# Tuning a minibinder against a GerAC-like spore germination protein

The target, a spore germination GerAC-like C-terminal domain-containing protein from Bacillales: MRKSTFLILLCLLTGCSVQQQIDKVGMTDTVAIDAAYDSKGNPSETEMSVAASIPKAGGLQGRTVEIVQTTASSPKEARAIFTRKSDKALVIGQLRCLLIGKELAKQGIFRLLDSYRRDSAVGERLKIVIVSGNSVDLLTKKYPQHGLIGTKINLMLEQQFKTHEAPNITLYSFVRDYYDDSVDPVVPLIMIKKDDVEMDGIALMKKDRYVGKIPSDQAVFFEMLHKNADNGTIHIDFIEHSTGKKESALISAIDSKRMVQVLSANEDDEHLKINILVKLDGIILEYSGMKTFSEKEERLALNEDLSKAIQTQLEAIIRLVQRTGADNLGIGTYVQNQVSYGKWKSLHWDDIYPHANIQVNVETQIRDYGMIR

The starting binder: MDKKMTRKELFKEMFKLWDKYLKAGGKGNDPDDRGARINRAFRAFLNKKERERFDELMEELFKR

Structure prediction before any mutation:
């Protein structure tokens, strides 16, 4: 009788414990981190501002989220503080997005990212995003049209990546680029705009430090220089060949292929020449002019005018990137692969890149003019 | 006639060599590579005469 009573009591204790553990887990979805400042407005050397979003389990289909925030000396300390104040054990195995404020990004983010990389619970596919302003403010702000801003951010980044308007940057890909002396990383840049969150472009990093951006309306042109792109949409203003007047076109279903070639890499630095060739085709959805493109000469002239206008845009982006001193297009990877290791080291690529002789050449072919009248 | 090629003709001829590489099973994109290995593979695919021709076309385009 005593042994049976003890066995029954033991079964009851285990049953209750299992149920409470399941109900007491909070799965952190998004973390936001910013620089912290002392009372004089100077950046803190020891503290950072941290917020986390935790979707409620069994809630209204992820429409409700708990937001926690603190100042702490590290992300792990912040998580410990949140856990001590919560009725839930907070886990980061489902962390999808890390938001980093621009001011912190200017100071360098590698130590922060390395902390997450060394955590065995964190997936290497964690998205890395920079916020133009304060990332904690972005995460904690109330959005009347969005109950779950972390979900909106994640979906927005996925859509922008599919249309080549934002890079897909993970913890893995950022750390890979950080350790590569022939390239500098990029990161998606977002901002608060009124009561919503929008893209603010592409953050340009020199190693782990924010040094500039590509504006949102130029992001697709940057991506055309950065990789081959299929599907997407371009708005382009151009000078019409025969009239000298400004016209515009919306080009969709694009197929953009590029080649990067290096000439004279084994000669002295003055003979180093880089040529970027971009072959673009697509369809016209909208056109501001009066042409119908029924005649071959009109179609050929359009292709030439578009090529010139797109080339001008790409040239401006190349100069913008060179002015930061960061090789965010990875031109250095092509140079490194054409020379000996000894030649590569002697080049001091960081000193050459800002003034490297880079030429871009664009050829555009429109496949279909839609129902242009 | 030994007329100087137009920008468009130079561009077209260079992309014919690229398309030949792709048709032969060459990779045109690799998400884990910025294109450095792809560029090396393309140039290795070209024989010596083709590579010299490609570089000649590049120099002519660069003068423009």
């Amino acid at each position: 009788m005593r042994k049976s009573t003890f066995l029954i009591l033991l079964c009851l204790l285990t049953g209750c414990s299992v149920q409470q553990q399941i109900d007491k887990v909070g799965m952190t979805d998004t973390v936001a981190i910013d620089a912290a400042y002392d009372s004089k407005g100077n950046p803190s050397e020891t503290e950072m501002s941290v917020a986390a979003s935790i979707p409620k389990a069994g809630g209204l289909q992820g429409r409700t989220v708990e937001i926690v925030q603190t100042t702490a000396s590290s992300p792990k300390e912040a998580r410990a503080i949140f856990t001590r104040k919560s009725d839930k054990a907070l886990v980061i195995g489902q962390l999808r997005c890390l938001l980093i404020g621009k001011e912190l990004a200017k100071q360098g983010i590698f130590r922060l990212l390395d902390s997450y990389r060394r955590d065995s619970a964190v997936g290497e596919r964690l998205k890395i995003v920079i916020v133009s302003g304060n990332s904690v403010d972005l995460l904690t702000k109330k959005y009347p049209q969005h109950g779950l801003i972390g979900t909106k951010i994640n979906l927005m980044l996925e859509q922008q990546f599919k249309t080549h308007e934002a890079p897909n940057i993970t913890l893995y890909s950022f750390v890979r680029d950080y350790y590569d002396d022939s390239v500098d990383p990029v990161v998606p840049l977002i901002m608060i705009k009124k009561d919503d969150v929008e893209m603010d472009g592409i953050a340009l990093m020199k190693k782990d430090r924010y040094v500039g951006k590509i504006p949102s309306d130029q992001a697709v042109f940057f991506e055309m220089l950065h990789k081959n792109a299929d599907n997407g949409t371009i708005h382009i203003d151009f000078i019409e060949h025969s009239t000298g007047k400004k016209e515009s076109a919306l080009i969709s279903a694009i197929d953009s292929k590029r080649m990067v070639q290096v000439l004279s890499a084994n000669e002295d630095d003055e003979h180093l020449k880089i040529n970027i060739l971009v072959k673009l085709d697509g369809i016209i959805l909208e056109y501001s002019g009066m042409k119908t493109f029924s005649e071959k000469e009109e179609r050929l002239a359009l292709n030439e005018d578009l090529s010139k206008a797109i080339q001008t845009q790409l040239e401006a982006i190349i100069r913008l990137v060179q002015r930061t001193g960061a090789d965010n297009l990875g031109i250095g990877t092509y140079v490194q692969n054409q020379v000996s290791y000894g030649k590569w080291k002697s080049l001091h690529w960081d000193d050459i890149y800002p003034h490297a002789n880079i030429q871009v050449n664009v050829e555009t072919q429109i496949r279909d003019y839609g129902m242009i009248r | 006639m030994d007329k100087k090629m137009t920008r468009k003709e130079l561009f077209k001829e260079m992309f014919k060599l690229w398309d030949k590489y792709l048709k032969a099973g060459g990779k045109g994109n690799d998400p884990d590579d910025r294109g450095a290995r792809i560029n090396r593979a393309f140039r290795a695919f070209l024989n010596k005469k083709e590579r010299e021709r490609f570089d000649e076309l590049m120099e002519e385009l660069f003068k423009r």

The site centers on target strands carrying M259, Q261, L263, N275, L277, K279 and N361, which meet binder helices 1 and 4. The binder's middle segment reaches target helices bearing R176, D177, Y334 and N337. All structures and outcomes here come from computer prediction, so real binding may differ.

Mutated positions are always the binder's, and the residues they contact are the target's. Each mutant is compared with the parent sequence, meaning the best design so far.

## D55→Q + M58→F

Both positions are in helix 4, where D55 has no lasting target contact and M58 lies against Q261 and L263. The result is a large predicted loss. The model cannot place this binder reliably, so there are no new contacts to read. A rigid ring may fit poorly where flexible methionine sat, though D55→Q could also contribute.

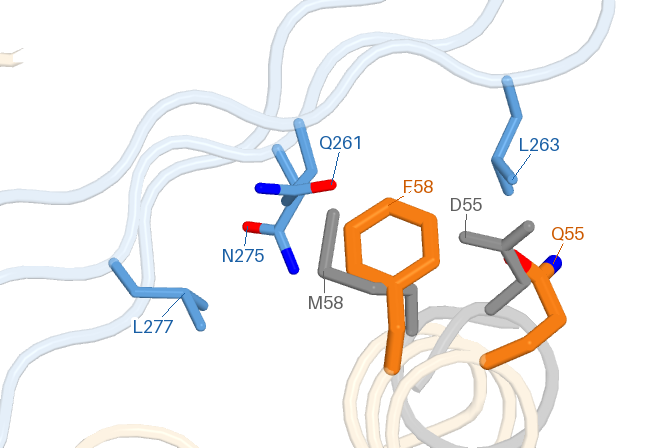
M58→F and D55→Q near Q261, L263, N275 and L277, with old side chains gray, new ones orange and target residues blue. In every panel, a dashed line is a polar contact in that particular model; a bond that most other predictions lack is treated as absent in the text.

## K8→N + F62→Y

K8 in helix 1 touches E363. F62 in helix 4 rests against K273, N275, N357 and Q359, with a backbone hydrogen bond to Q359. Predicted affinity is lower. N8 hydrogen-bonds to E363, and Y62 to N357, but the backbone bond to Q359 is gone. The new bonds may not make up for that, or for removing a positive charge beside a glutamate.

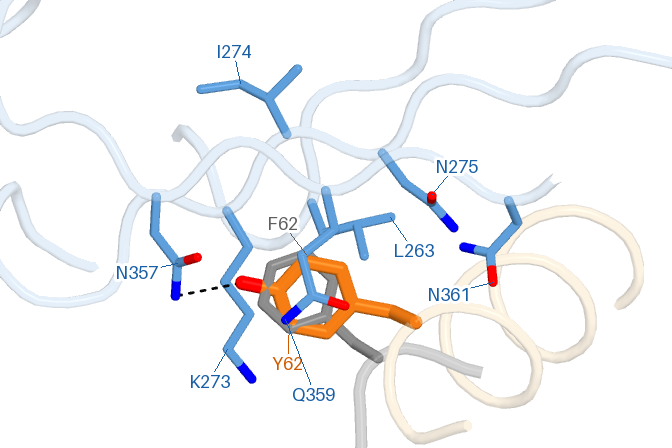
F62→Y among L263, K273, N275, N357 and Q359.

## R7→K + E59→Y

R7 in helix 1 hydrogen-bonds to N361, and E59 in helix 4 leans on L263. This pair brings a large predicted gain and becomes the parent sequence. K7 keeps the hydrogen bond, Y59 has no consistent target contact, and F62 now reaches Q261, while a few other contacts fall away. Removing a charge beside hydrophobic L263 might help, but the contacts do not really explain the gain.

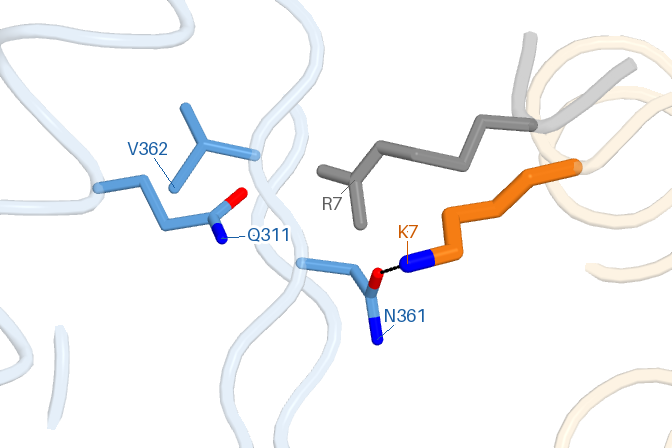
R7→K with Q311, N361 and V362.

## A36→Q + L61→R

A36 in helix 2 sits against N337, and L61 in helix 4 against L277. Predicted affinity is much lower. Q36 hydrogen-bonds to N337 and R61 to Q359, but the binder shifts, and both position 61 and F11 lose L277. Trading nonpolar cover of that leucine for polar bonds is probably a poor exchange.

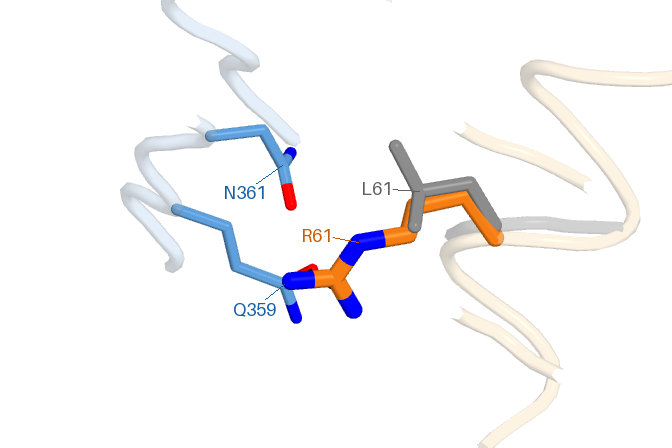
L61→R near Q359 and N361, with the old binder overlaid on the new pose.

## M14→I + N39→V

M14 in helix 1 contacts L277. N39 in helix 3 lies against Y334 and hydrogen-bonds to the V260 backbone. The mutant shows a predicted loss. I14 touches M259 as well as L277, and V39 keeps Y334, but valine's side chain cannot hydrogen-bond. The missing link to V260 may be why the binder moves and F11 slips off V278 and K279.

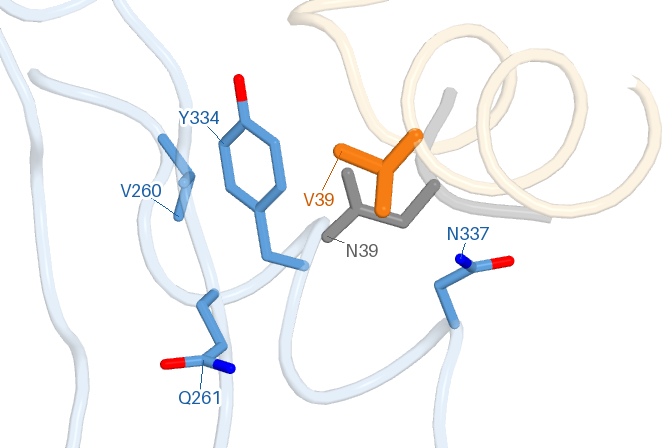
N39→V beside V260, Q261, Y334 and N337.

## F11→K + Y21→F

In helix 1, F11 covers L277, V278, K279, N361 and E363, while Y21 has no regular partner on the target. A large predicted loss follows. The binder adopts a different pose in which neither new residue holds a contact. The likelier cause is F11→K, which replaces a broad nonpolar ring with a positive charge near K279.

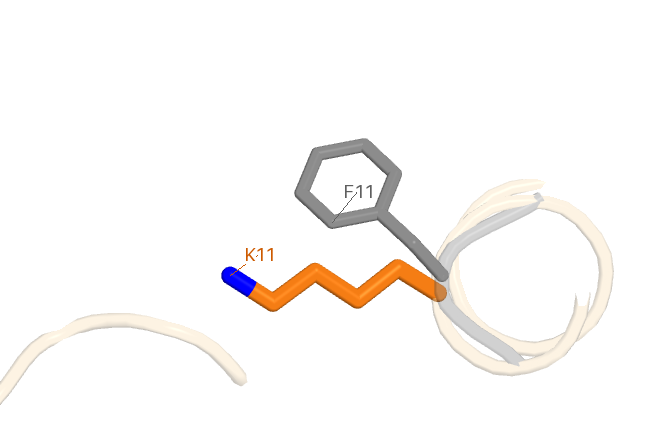
F11→K, with the old binder overlaid on the new pose and no target residue near enough to draw.

## W18→M + M58→Y

W18 in helix 1 rests on M259, and M58 on Q261. Predicted affinity is far lower. M18 touches K257, M259 and L277, and Y58 hydrogen-bonds to the backbone of Q261, V262 and N275. However, the binder shifts and F11 loses V278 and K279. Both mutants with a ring at 58 fare badly, suggesting it is too bulky, although losing tryptophan may matter here too.

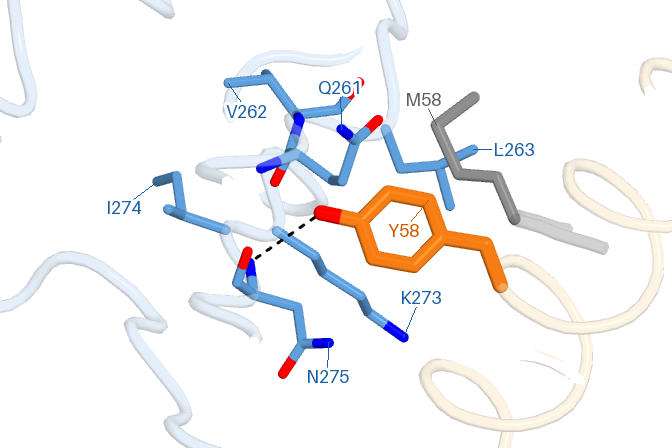
M58→Y against Q261, V262, L263 and N275.

## F15→H + I38→A

F15 in helix 1 spans K257, R258, M259, L277 and K279, and I38 in helix 3 touches Y334. The predicted loss is large, and no trustworthy binding pose emerges. Histidine is probably too polar for the M259 and L277 patch, while alanine gives up most of isoleucine's nonpolar surface. Either could be responsible.

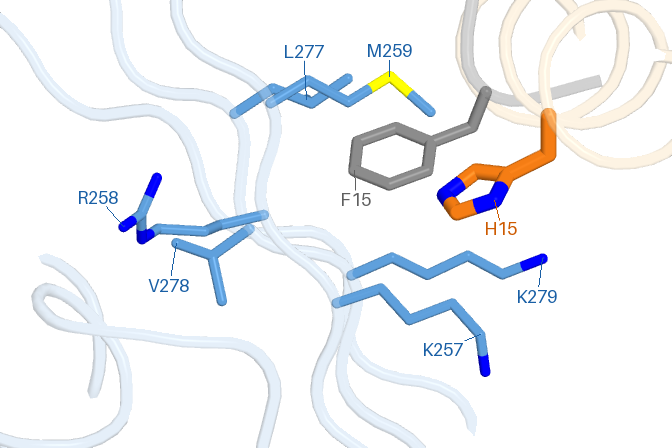
F15→H over K257, R258, M259, L277 and K279.

## N29→H + N39→E

N29, in the loop after helix 1, touches N228, while N39 links the V260 backbone and Y334. Here predicted affinity is much lower. H29 only grazes N228, and E39 keeps Y334 without the V260 bond. The binder shifts, breaking D19's salt bridge to K279. Like valine, charged glutamate has no side-chain hydrogen-bond donor, which may be what position 39 needs.

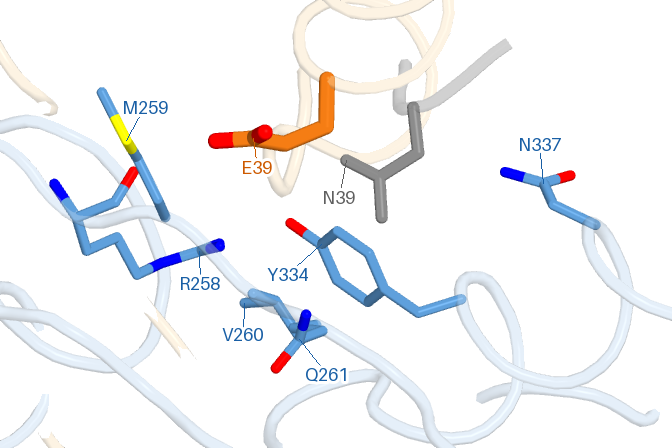
N39→E near V260, Q261, Y334 and N337.

## N29→L + A36→N

In the parent sequence, N29 meets N228 and A36 meets N337. Changing both gives a predicted loss. L29 extends along N228, A229 and D230, and N36 hydrogen-bonds to N337 and, through backbone, to Y334. Yet the binder moves and F11 loses V278 and K279. Improving the fit of the middle segment may come at the expense of helix 1.

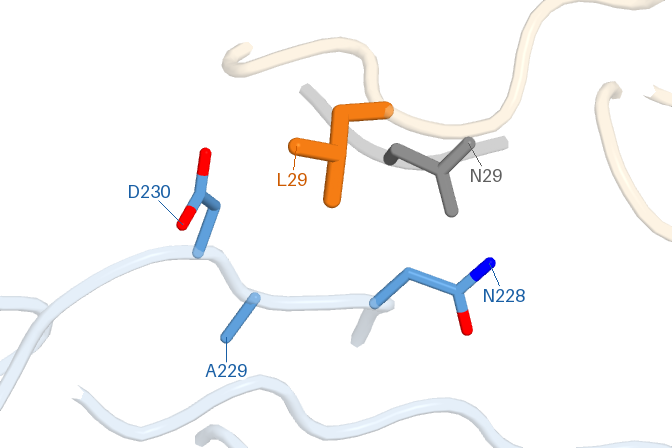
N29→L beside N228, A229 and D230, with the old binder overlaid on the new pose.

## F15→N + F62→M

F15 covers the M259 and L277 patch, and F62 lies across Q261, V262, L263, K273, I274 and N275. Predicted affinity is far lower, with no dependable placement of the binder. Removing both rings probably weakens helices 1 and 4 at once. The result agrees with the histidine mutant in suggesting that position 15 should stay nonpolar.

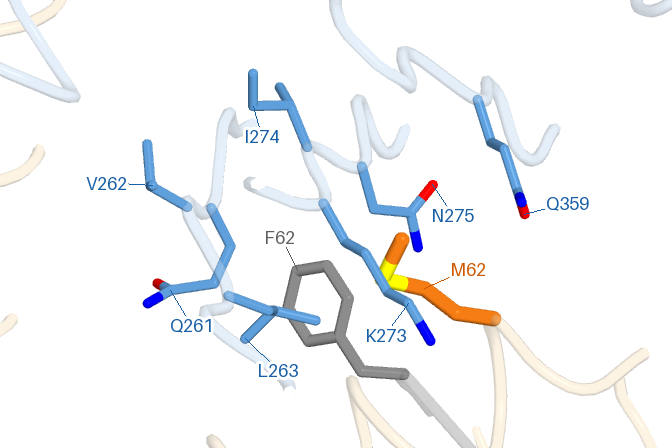
F62→M near Q261, L263, K273 and N275.

## D19→E + L61→F

D19 in helix 1 forms a salt bridge with K279, and L61 touches L277. Predicted affinity is higher, and this mutant becomes the parent sequence. E19 keeps the bridge and also reaches K257, while F61 spreads over N275, L277 and N361. Elsewhere, N29 trades N228 for a backbone hydrogen bond to R258. Both mutations preserve the original chemistry while adding reach, a plausible reason for the gain, but their shares cannot be separated.

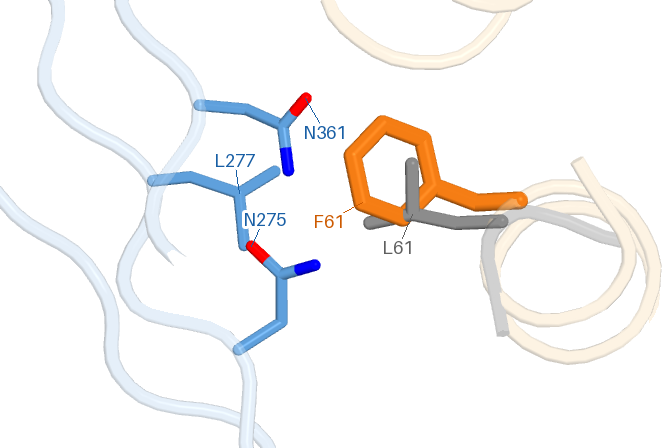
L61→F against N275, L277 and N361.

## A44→N + F61→V

A44 in helix 3 makes no stable target contact, whereas F61 covers N275, L277 and N361. The outcome is a large predicted loss. N44 also stays clear of the target, and V61 merely brushes N275. Valine seems too short to reach L277, which, like the arginine mutant, points to a need for a sizable hydrophobe here.

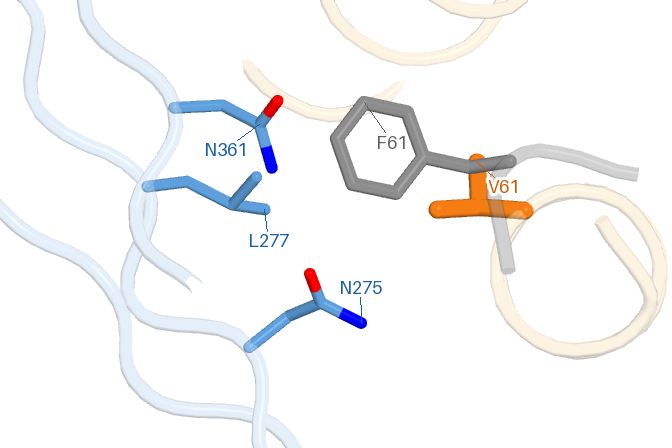
F61→V near N275, L277 and N361.

## G28→E + Y59→V

Loop residue G28 only skims N228, and Y59 has no persistent target contact. Predicted affinity is lower. E28 gains a salt bridge to K257 and a backbone hydrogen bond to N228, and V59 touches L263. The binder shifts, though, and F11 loses V278 and N361. The loop may need glycine's flexibility, or valine may suit helix 4 poorly.

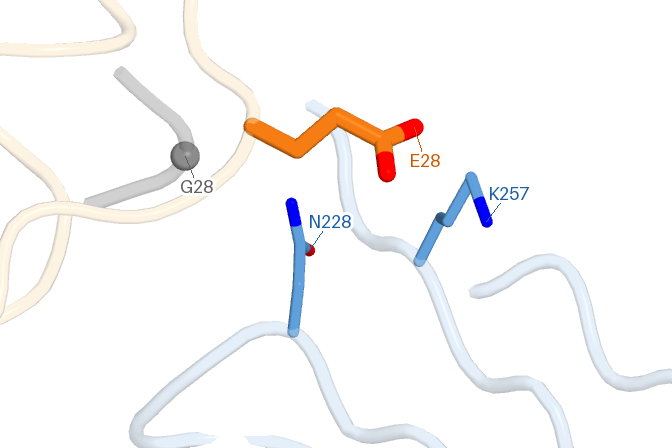
G28→E with N228 and K257.

## The best design

The best design carries R7→K + D19→E + E59→Y + L61→F. Its predicted affinity is much higher than the starting binder's, and its interface is modelled with confidence.

Its sequence: MDKKMTKKELFKEMFKLWEKYLKAGGKGNDPDDRGARINRAFRAFLNKKERERFDELMYEFFKR

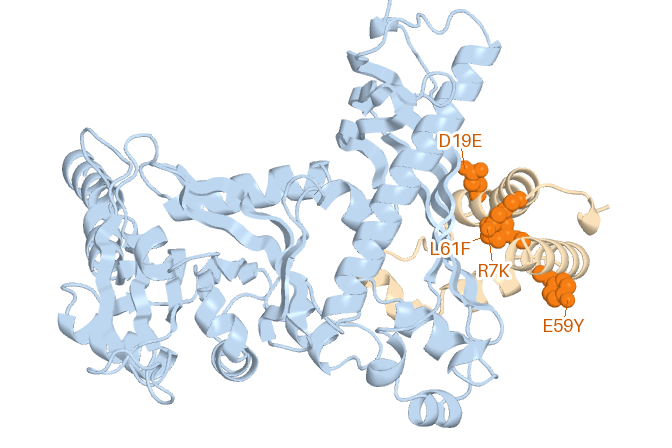
The whole final complex, with the target pale blue, the binder pale orange and side chains that differ from the start as orange spheres.

## What this target wants

The predictions favor large nonpolar side chains over the target's M259, L277 and neighboring strand residues. The binder supplies phenylalanines at 11, 15, 61 and 62, supported by M14, W18, F54 and a flexible methionine at 58.

Around that core, they favor an acid at binder position 19 for the target's K279, and asparagine at 39 for the V260 backbone. The binder's D32 and R34 also form salt bridges, with R176 and with D177 and D180 respectively, but neither is tested. K7 and Y59 are worth keeping together, though their benefit is unexplained.

Since every mutation comes paired with another, the cautions are inferences. The predictions disfavor polar residues at 11 and 15, rings at 58, small or charged residues at 61, and larger polar residues at 36. Added hydrogen bonds or salt bridges do not bring a predicted gain when the binder shifts and F11 loses part of its hold on the strands.